Engineer: The target is a phage tail protein from Dothideomycetes.

Target sequence: MSQKKKPSGASEIPILFTIGGSRHELFIISTASSYSDITSEIATLAASSPNCTESLSKYKKAGEEKVTEIKVKWAATARDAKIWPTSTILTEDNTEAVLMMIEKSGGLGRDVFEVRLEGQKGE

Starting nanobody, numbered sequentially along the chain: EVQLVESGGGVVQPGGSLRLSCVASRITIKGHAMAWYRQTPGNQRDWLATITSYGRTTYADSVKGRFTVSRDNAKNTVYLQMNSLRPEDTALYYCRDYGTDYWGQGTLVTVSS

Predicted complex (target, then binder):
């Protein structure tokens, strides 16, 4: 059977990500996802989703923007504010624990990924 | 240091098939999302397909049903099986490792009309 968490026992989690004030998308990740699984899917969606591209107006970038940071914004309603920070930076090392915590906290898409992309939209 | 080397490109007739390979060195692709892109002159690279570290695949609409991405972690290799090739598929094909953000140098596919 599975020697690790990712093979057959994985759960799927709906996640909202945002980029700045207007770009966003919902996607489904697995508790077996690696950091690069998450960043690659976000980069693809940021380049292709109408919810991410319409604010770019007359330019549809043909190339992808690189994800440089994912900040998990923890839903306050599910957690003791005396203990939990408002956000955590997602890293290669903490991805598994972060995803497990989201899943075990109800997994209702209330925890949000705030994403930064290389190149900044503000130029 | 880190290198991704694509191979398997060539000239093929419309309707034909090719299988591309991308071999990584100095890193392991196990645990990394991997992808294929292509580029025509004067244009940006277009995303084609991604395979997650655990084997889930996604495809651009333009290639869905015709292209299949796969991986063999023991050989540190990612593949792109391209079927039902069209002249529009003529391009330089690149492999990308999202874990290291490295790209290969590309392998040329020409579909002659």
């Amino acid at each position: 059977m599975s020697q690790k968490k990712k093979p057959s026992g994985a759960s799927e989690i709906p996640i909202l990500f945002t980029i700045g004030g207007s770009r966003h998308e919902l996607f489904i990740i697995s508790t077996a996802s690696s950091y690069s699984d998450i960043t690659s899917e976000i980069a693809t969606l940021a380049a292709s989703s109408p919810n991410c591209t319409e604010s770019l107006s007359k330019y549809k970038k043909a190339g992808e923007e690189k994800v440089t940071e994912i900040k998990v914004k923890w839903a306050a309603t599910a957690r003791d504010a005396k203990i939990w920070p408002t956000s955590t930076i997602l890293t290669e090392d903490n991805t598994e624990a972060v995803l497990m915590m989201i899943e075990k906290s109800g997994g209702l898409g209330r925890d949000v990924f705030e994403v930064r992309l290389e190149g900044q939209k503000g130029e | 240091e880190v290198q991704l080397v694509e191979s398997g490109g060539g000239v093929v007739q419309p309707g034909g098939s090719l299988r591309l390979s991308c071999v990584a060195s100095r890193i392991t692709i196990k645990g990394h999302a991997m992808a294929w892109y292509r580029q025509t002159p004067g244009n940006q690279r277009d995303w084609l397909a991604t395979i997650t570290s655990y084997g889930r695949t996604t495809y651009a609409d333009s290639v869905k049903g015709r292209f299949t991405v796969s991986r063999d972690n023991a050989k540190n290799t990612v593949y792109l099986q391209m079927n039902s090739l069209r002249p529009e598929d003529t391009a330089l094909y690149y492999c990308r490792d999202y874990g290291t953000d490295y790209w290969g140098q590309g392998t040329l596919v020409t579909v002659s009309s």

Analyst: Every structure and every effect on binding here is a computer prediction, not a measurement.

Engineer: The first trial pairs A33S in the binder's CDR1 with R56Q in CDR2. What happens?

Analyst: Predicted affinity is far lower. A33 originally rests against target S36 and D37, its backbone hydrogen-bonding to S36, while R56 has no consistent partner. The variant cannot be placed reliably, so neither swap can be singled out.

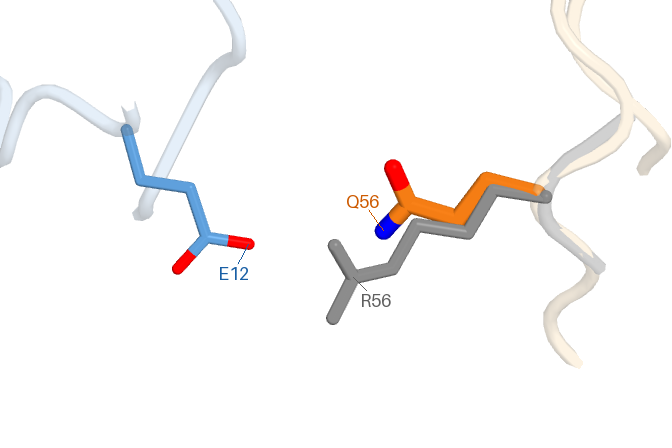
R56Q near target E12, with the variant overlaid on the earlier pose, the old side chain gray, the new one orange and the target's residues blue. Each close-up shows one of several predicted models, with close polar atoms joined by dashes; only those that persist from model to model count as bonds in the text.

Engineer: What about R96E, in CDR3?

Analyst: It is predicted to be very harmful. R96 forms a salt bridge with E64 in a target loop. Glutamate probably turns that attraction into repulsion, and no dependable binding arrangement emerges.

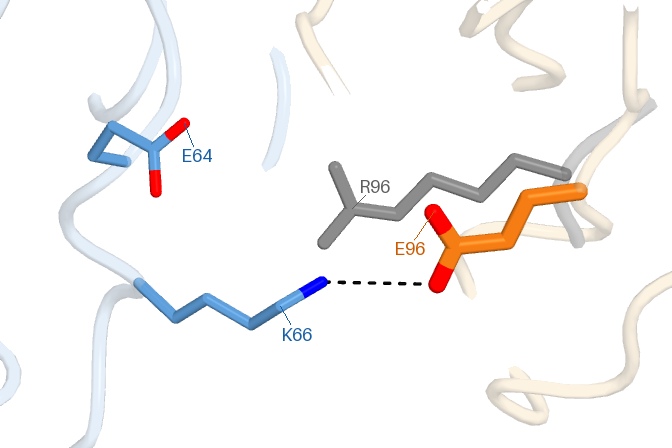
R96E with target E64 and K66.

Engineer: And Y54V in CDR2 with D101S in CDR3?

Analyst: That is a poorer predicted binder. Y54 lies against target S30, A32, S33 and D37, whereas valine reaches only S30 and A32. Serine gives up D101's salt bridge to target K66. Binder R56 picks up target I28, apparently too little to compensate.

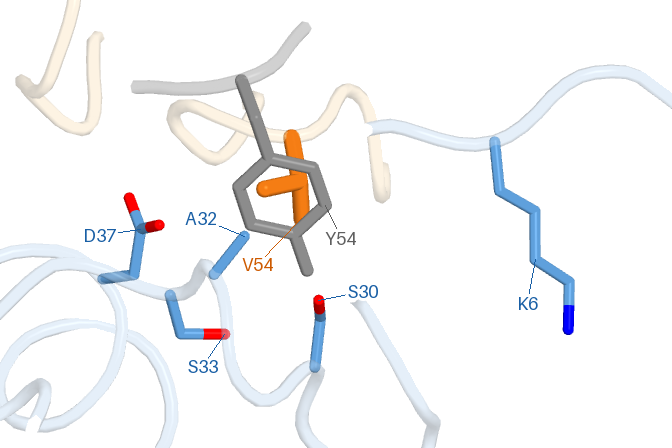
Y54V with target K6, S30, A32, S33 and D37.

Engineer: How does A33G fare with G99S in CDR3?

Analyst: Predicted affinity is much lower. Glycine removes the methyl group beside target S36 and D37, and serine adds bulk where G99 only grazes S36. Either could matter, since the variant's position is unresolved.

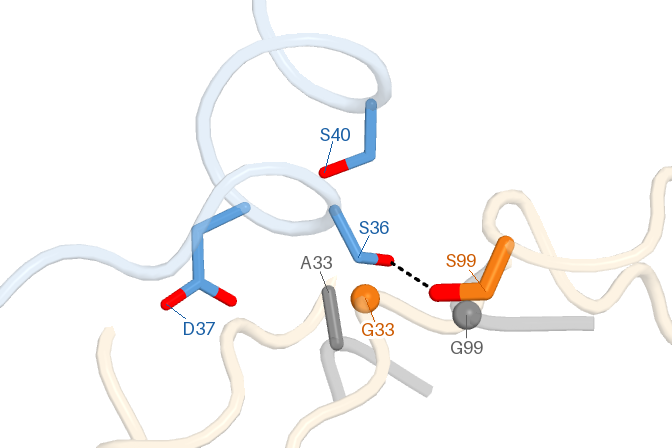
A33G and G99S with target S36, D37 and S40.

Engineer: What does D101W do?

Analyst: It is predicted to be helpful, and it becomes the running best. The salt bridge goes, but tryptophan lies against T39 and A43 on the target helix, as well as K66 and V67. That broad ring probably buries enough surface to outweigh both the lost charge pair and binder A33's lost packing against target S36 and D37.

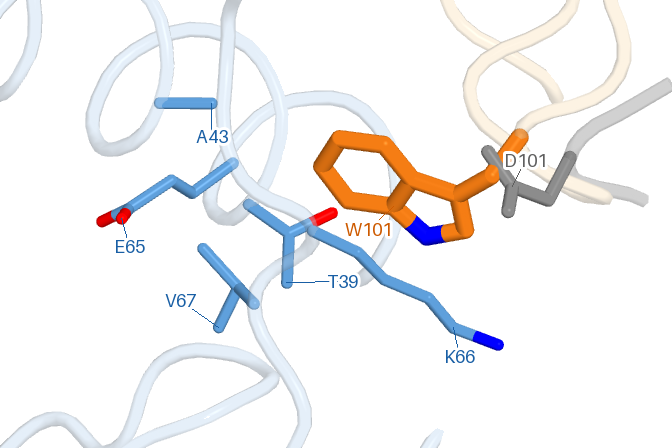
D101W with target T39, A43, E65, K66 and V67.

Engineer: With W101 carried forward, what about A33G alone?

Analyst: The result is a far poorer predicted binder, with no trustworthy placement. A33 hydrogen-bonds to target S36 through its backbone, which glycine could also do, so that contact doesn't explain it. Perhaps the added flexibility unsettles CDR1.

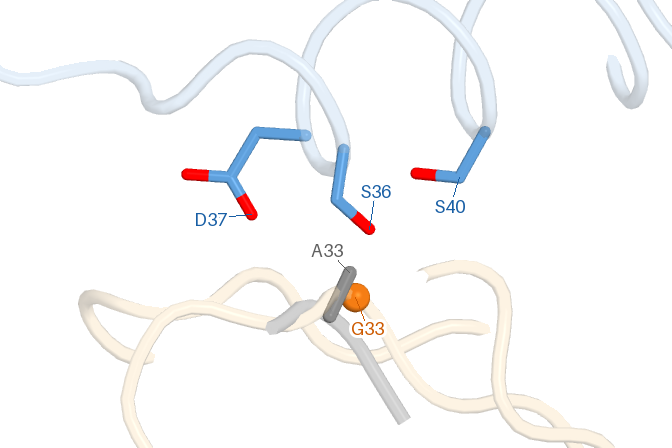
A33G with target S36, D37 and S40.

Engineer: Suppose the swaps are Y54R and G99Y?

Analyst: The pair is predicted to be very harmful. Arginine replaces the ring lying over target S30, A32, S33 and D37, while tyrosine introduces a ring where glycine skims S36. Crowding is plausible, but the model offers no credible complex to check.

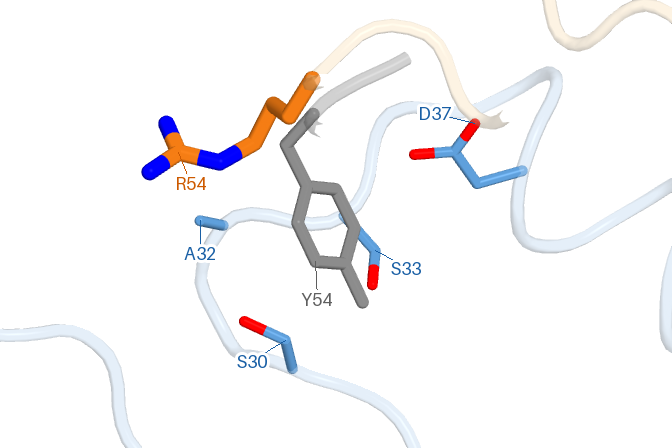
Y54R with target S30, A32, S33 and D37.

Engineer: How about S53P in CDR2 and Y98R in CDR3?

Analyst: Predicted affinity is far lower, and the docking is uncertain. S53 hydrogen-bonds to target D37 through both backbone and side chain, and proline has neither an amide hydrogen nor a hydroxyl. Arginine also removes Y98's ring from target S40, so the blame may be shared.

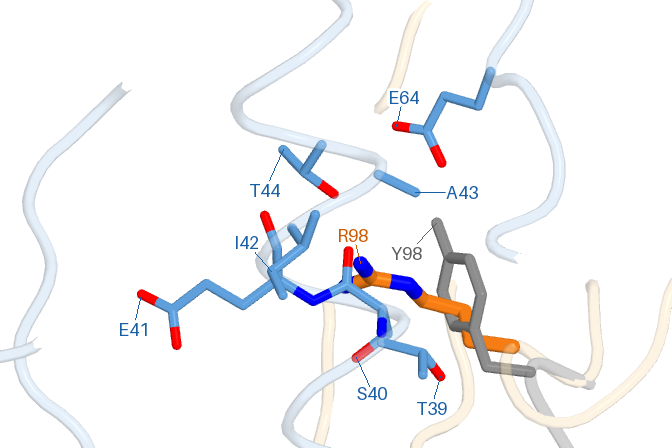
Y98R overlaid on the earlier pose, with target T39, S40, E41, I42, A43, T44 and E64.

Engineer: And S53Q by itself?

Analyst: It makes a much poorer predicted binder, lacking a convincing pose. Glutamine can donate hydrogen bonds, but it is probably too long to reproduce serine's close grip on target D37.

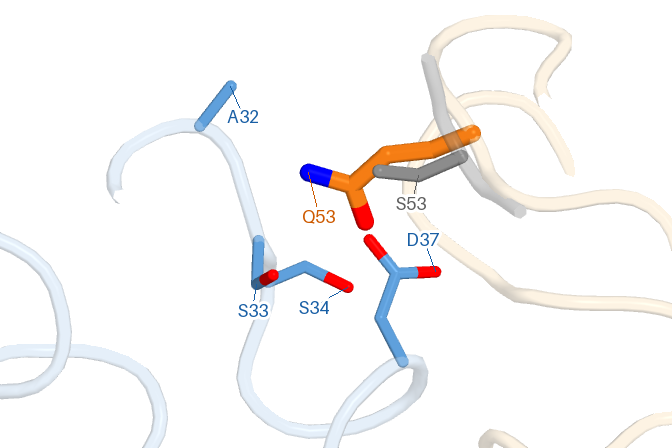
S53Q overlaid on the earlier pose, with target A32, S33, S34 and D37.

Engineer: What comes of Y54N?

Analyst: It is predicted to be harmless, about level with the running best, which keeps Y54. Tyrosine's contacts with target S30, A32, S33 and D37 shrink to a light brush with A32, and the binder shifts. The ring seems less essential than its contacts suggest.

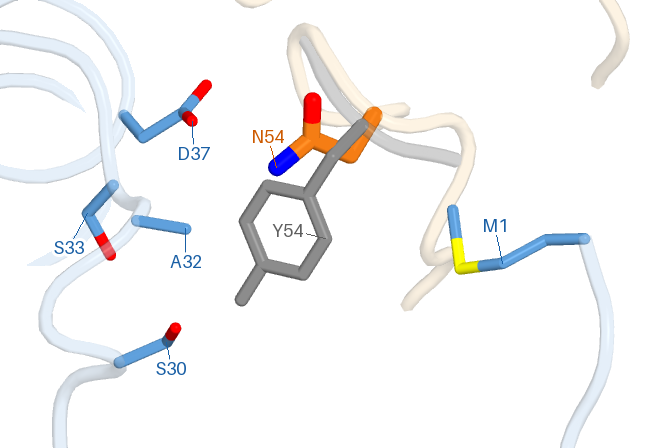
Y54N with target M1, S30, A32, S33 and D37.

Engineer: What if A33N comes with W101R?

Analyst: Predicted affinity is much lower, with no reliable pose. Asparagine adds bulk where A33's backbone meets target S36. Arginine takes the ring away from target T39, A43, K66 and V67 and could put a positive charge beside the lysine. Either might be responsible.

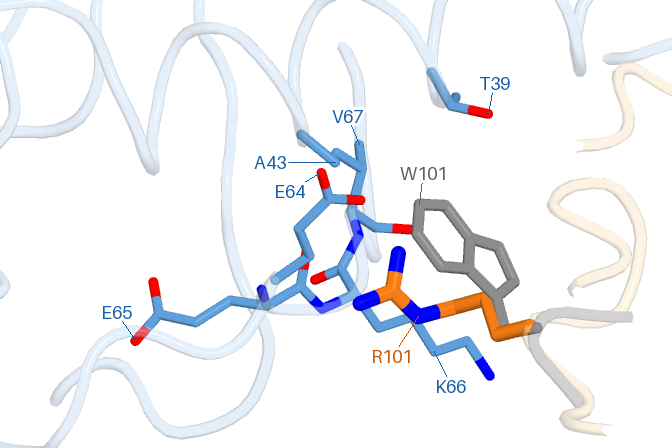
W101R overlaid on the earlier pose, with target T39, A43, E64, E65, K66 and V67.

Engineer: How does G31L do, in CDR1?

Analyst: That swap is predicted to be very harmful, and the binder finds no clear seat. G31's backbone hydrogen-bonds to target S34, which doesn't itself explain the result. The loop may need a backbone shape that leucine adopts poorly.

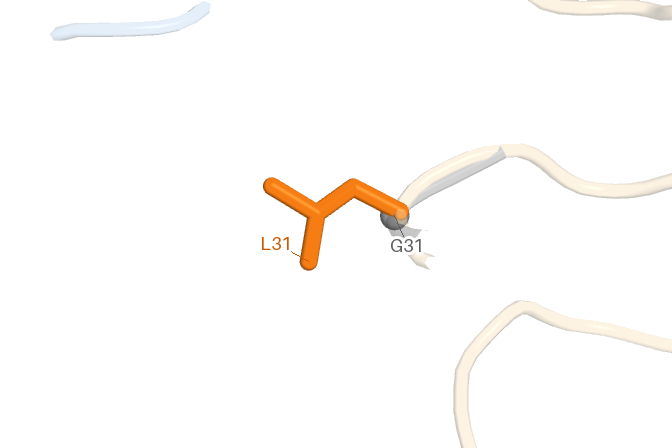
G31L overlaid on the earlier pose, with no target residue close enough to draw.

Engineer: And its neighbour, H32K?

Analyst: It is a far poorer predicted binder, with an unresolved position. H32 only brushes target S36 and D37, so its contacts give little explanation. Its ring may support CDR1 in a way flexible lysine cannot.

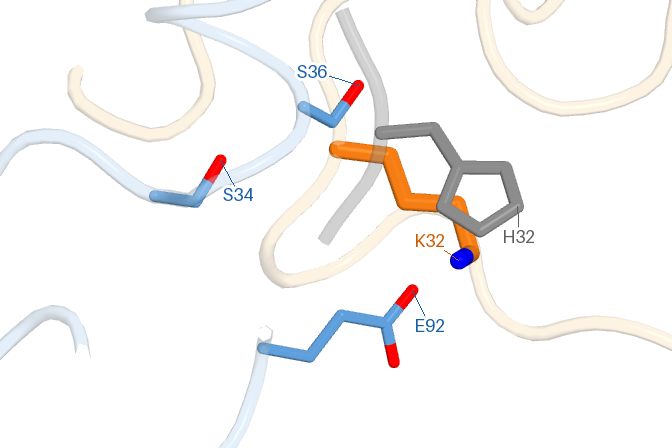
H32K with target S34, S36 and E92.

Engineer: What happens with G31N and Y98H together?

Analyst: Predicted affinity is higher, and this becomes the running best. N31 keeps the backbone hydrogen bond to target S34. Y98 rested against target S40, and H98 does too, while also hydrogen-bonding to it and, through its backbone, to S36. The binder shifts, so H32 settles against target S36 and W101 trades V67 for S40.

A smaller polar ring plausibly suits these helix serines. Asparagine also adopts glycine-like backbone shapes more readily than leucine, which may explain their different fates at position 31. Neither swap is tried alone, so the credit belongs to the pair.

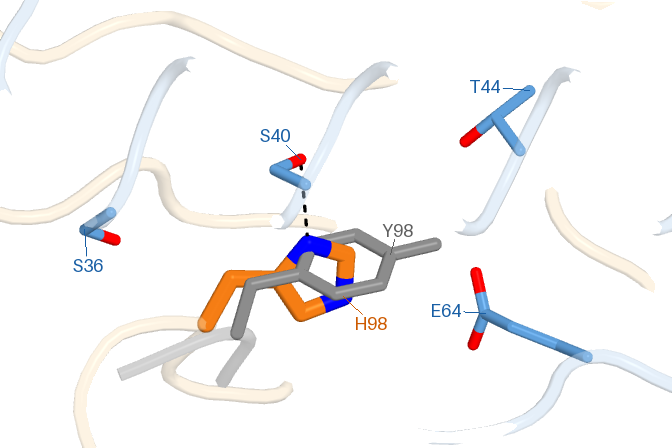
Y98H with target S36, S40, T44 and E64.

Engineer: Building on N31, H98 and W101, what about Y54V with W101T?

Analyst: Together they are predicted to be very harmful. Valine keeps only target A32 from tyrosine's patch, and threonine loses tryptophan's hold on T39, S40, A43 and K66. As the pose moves, the backbones of binder H98 and G99 release target S36, and framework Y37 stops pressing against target E64. A new hydrogen bond from R56 to the backbone of target I28 evidently doesn't make up for that.

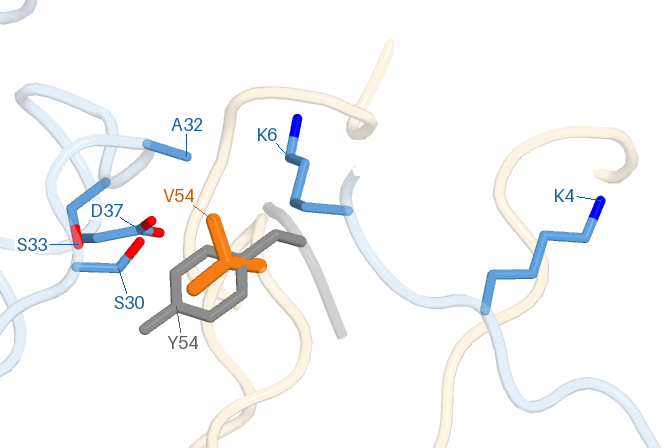
Y54V with target K4, K6, S30, A32, S33 and D37.

Engineer: How do A33Q and G99A fare?

Analyst: Predicted affinity is far lower, and no dependable complex forms in the model. Both A33 and G99 hydrogen-bond to target S36 through their backbones in the running best. Larger side chains may obstruct that close approach, though the two effects can't be separated.

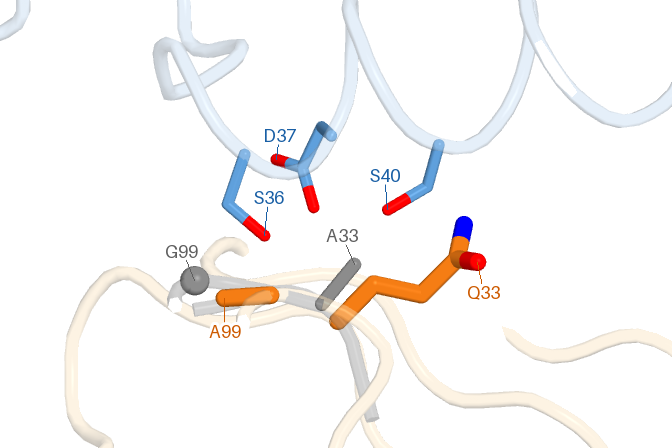
A33Q and G99A with target S36, D37 and S40.

Engineer: What about S53W?

Analyst: It gives a much poorer predicted binder that cannot be placed with confidence. Tryptophan removes the hydroxyl that bonds to target D37, and its bulk may also prevent the backbone hydrogen bond.

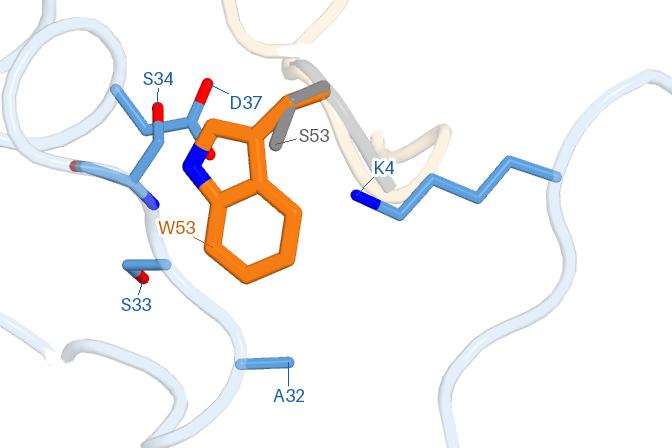
S53W overlaid on the earlier pose, with target K4, A32, S33, S34 and D37.

Engineer: And S53I combined with Y54V?

Analyst: The combination is predicted to be very harmful, leaving the pose in doubt. Isoleucine's side chain cannot hydrogen-bond to target D37, and valine offers less surface to S30, A32 and S33. The other swaps at position 53 make isoleucine a suspect, but valine may contribute.

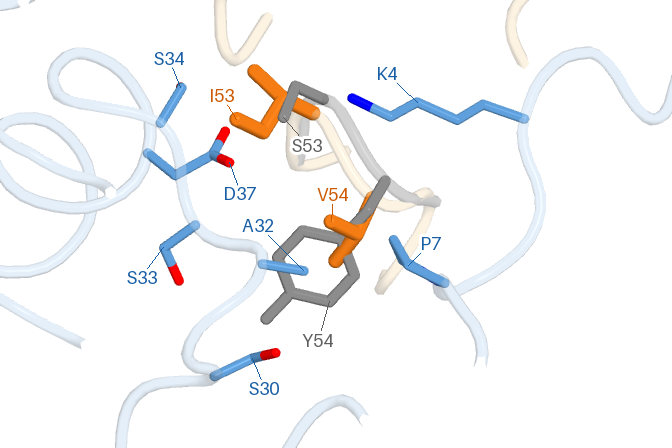
Y54V and S53I overlaid on the earlier pose, with target K4, P7, S30, A32, S33, S34 and D37.

Engineer: What does R96Y do?

Analyst: Predicted affinity is much lower. The salt bridge to target E64 disappears, and tyrosine finds no lasting partner. The binder moves, losing H32's packing and H98's backbone bond at target S36, along with Y37's packing at E64. With both a neutral and an acidic replacement faring badly, the positive charge appears to help anchor the pose.

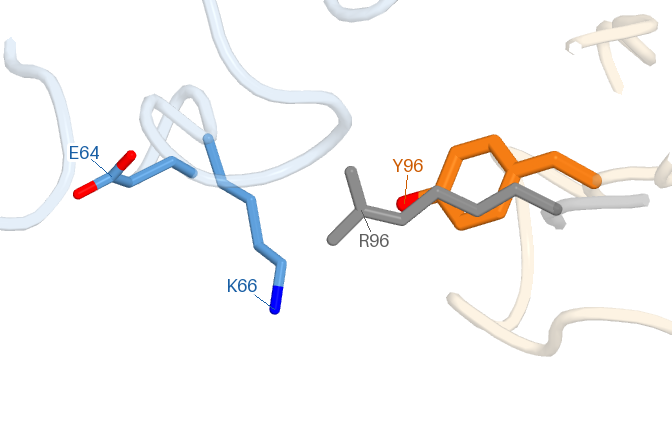
R96Y with target E64 and K66.

Engineer: Which design is best overall?

Analyst: The one carrying G31N, Y98H and D101W. It is a far better predicted binder than the start, although confidence in its interface is only moderate.

Its sequence is: EVQLVESGGGVVQPGGSLRLSCVASRITIKNHAMAWYRQTPGNQRDWLATITSYGRTTYADSVKGRFTVSRDNAKNTVYLQMNSLRPEDTALYYCRDHGTWYWGQGTLVTVSS

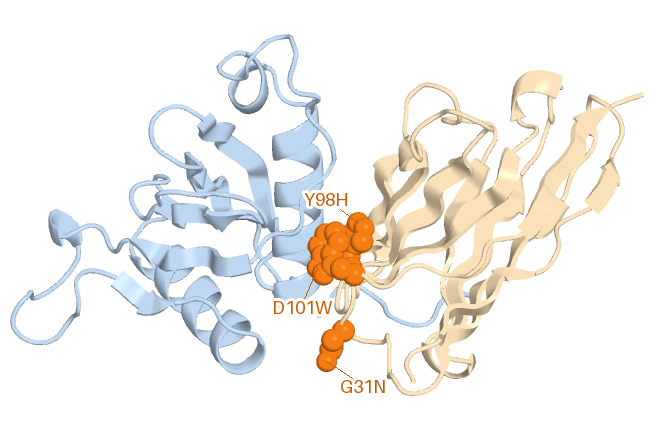
The whole final complex, with the target pale blue, the binder pale orange and the side chains that differ from the start as orange spheres.

Engineer: So what does this target want from a binder?

Analyst: The predictions favor a close, polar fit along the target helix from S36 to A43. Binder S53 supplies a short hydroxyl side chain for target D37, beside T52. Binder A33, H98 and G99 bring their backbones to target S36, with H32 resting against it. The favored design pairs N31, whose backbone meets target S34, with H98's small polar ring at S40.

Around that core, the predictions favor positively charged R96 for target E64, which binder Y37 also engages, and a broad tryptophan at 101 across target T39, S40, A43 and K66. Binder R56 forms a salt bridge with target E41, though its value isn't isolated, and position 54 tolerates asparagine as well as tyrosine.

They argue against replacing S53 with longer or bulkier residues, removing the charge at 96, or putting leucine at 31, lysine at 32 or glycine at 33. Enlarging A33 or G99, or replacing W101, also looks unfavorable, though that evidence comes only from paired swaps.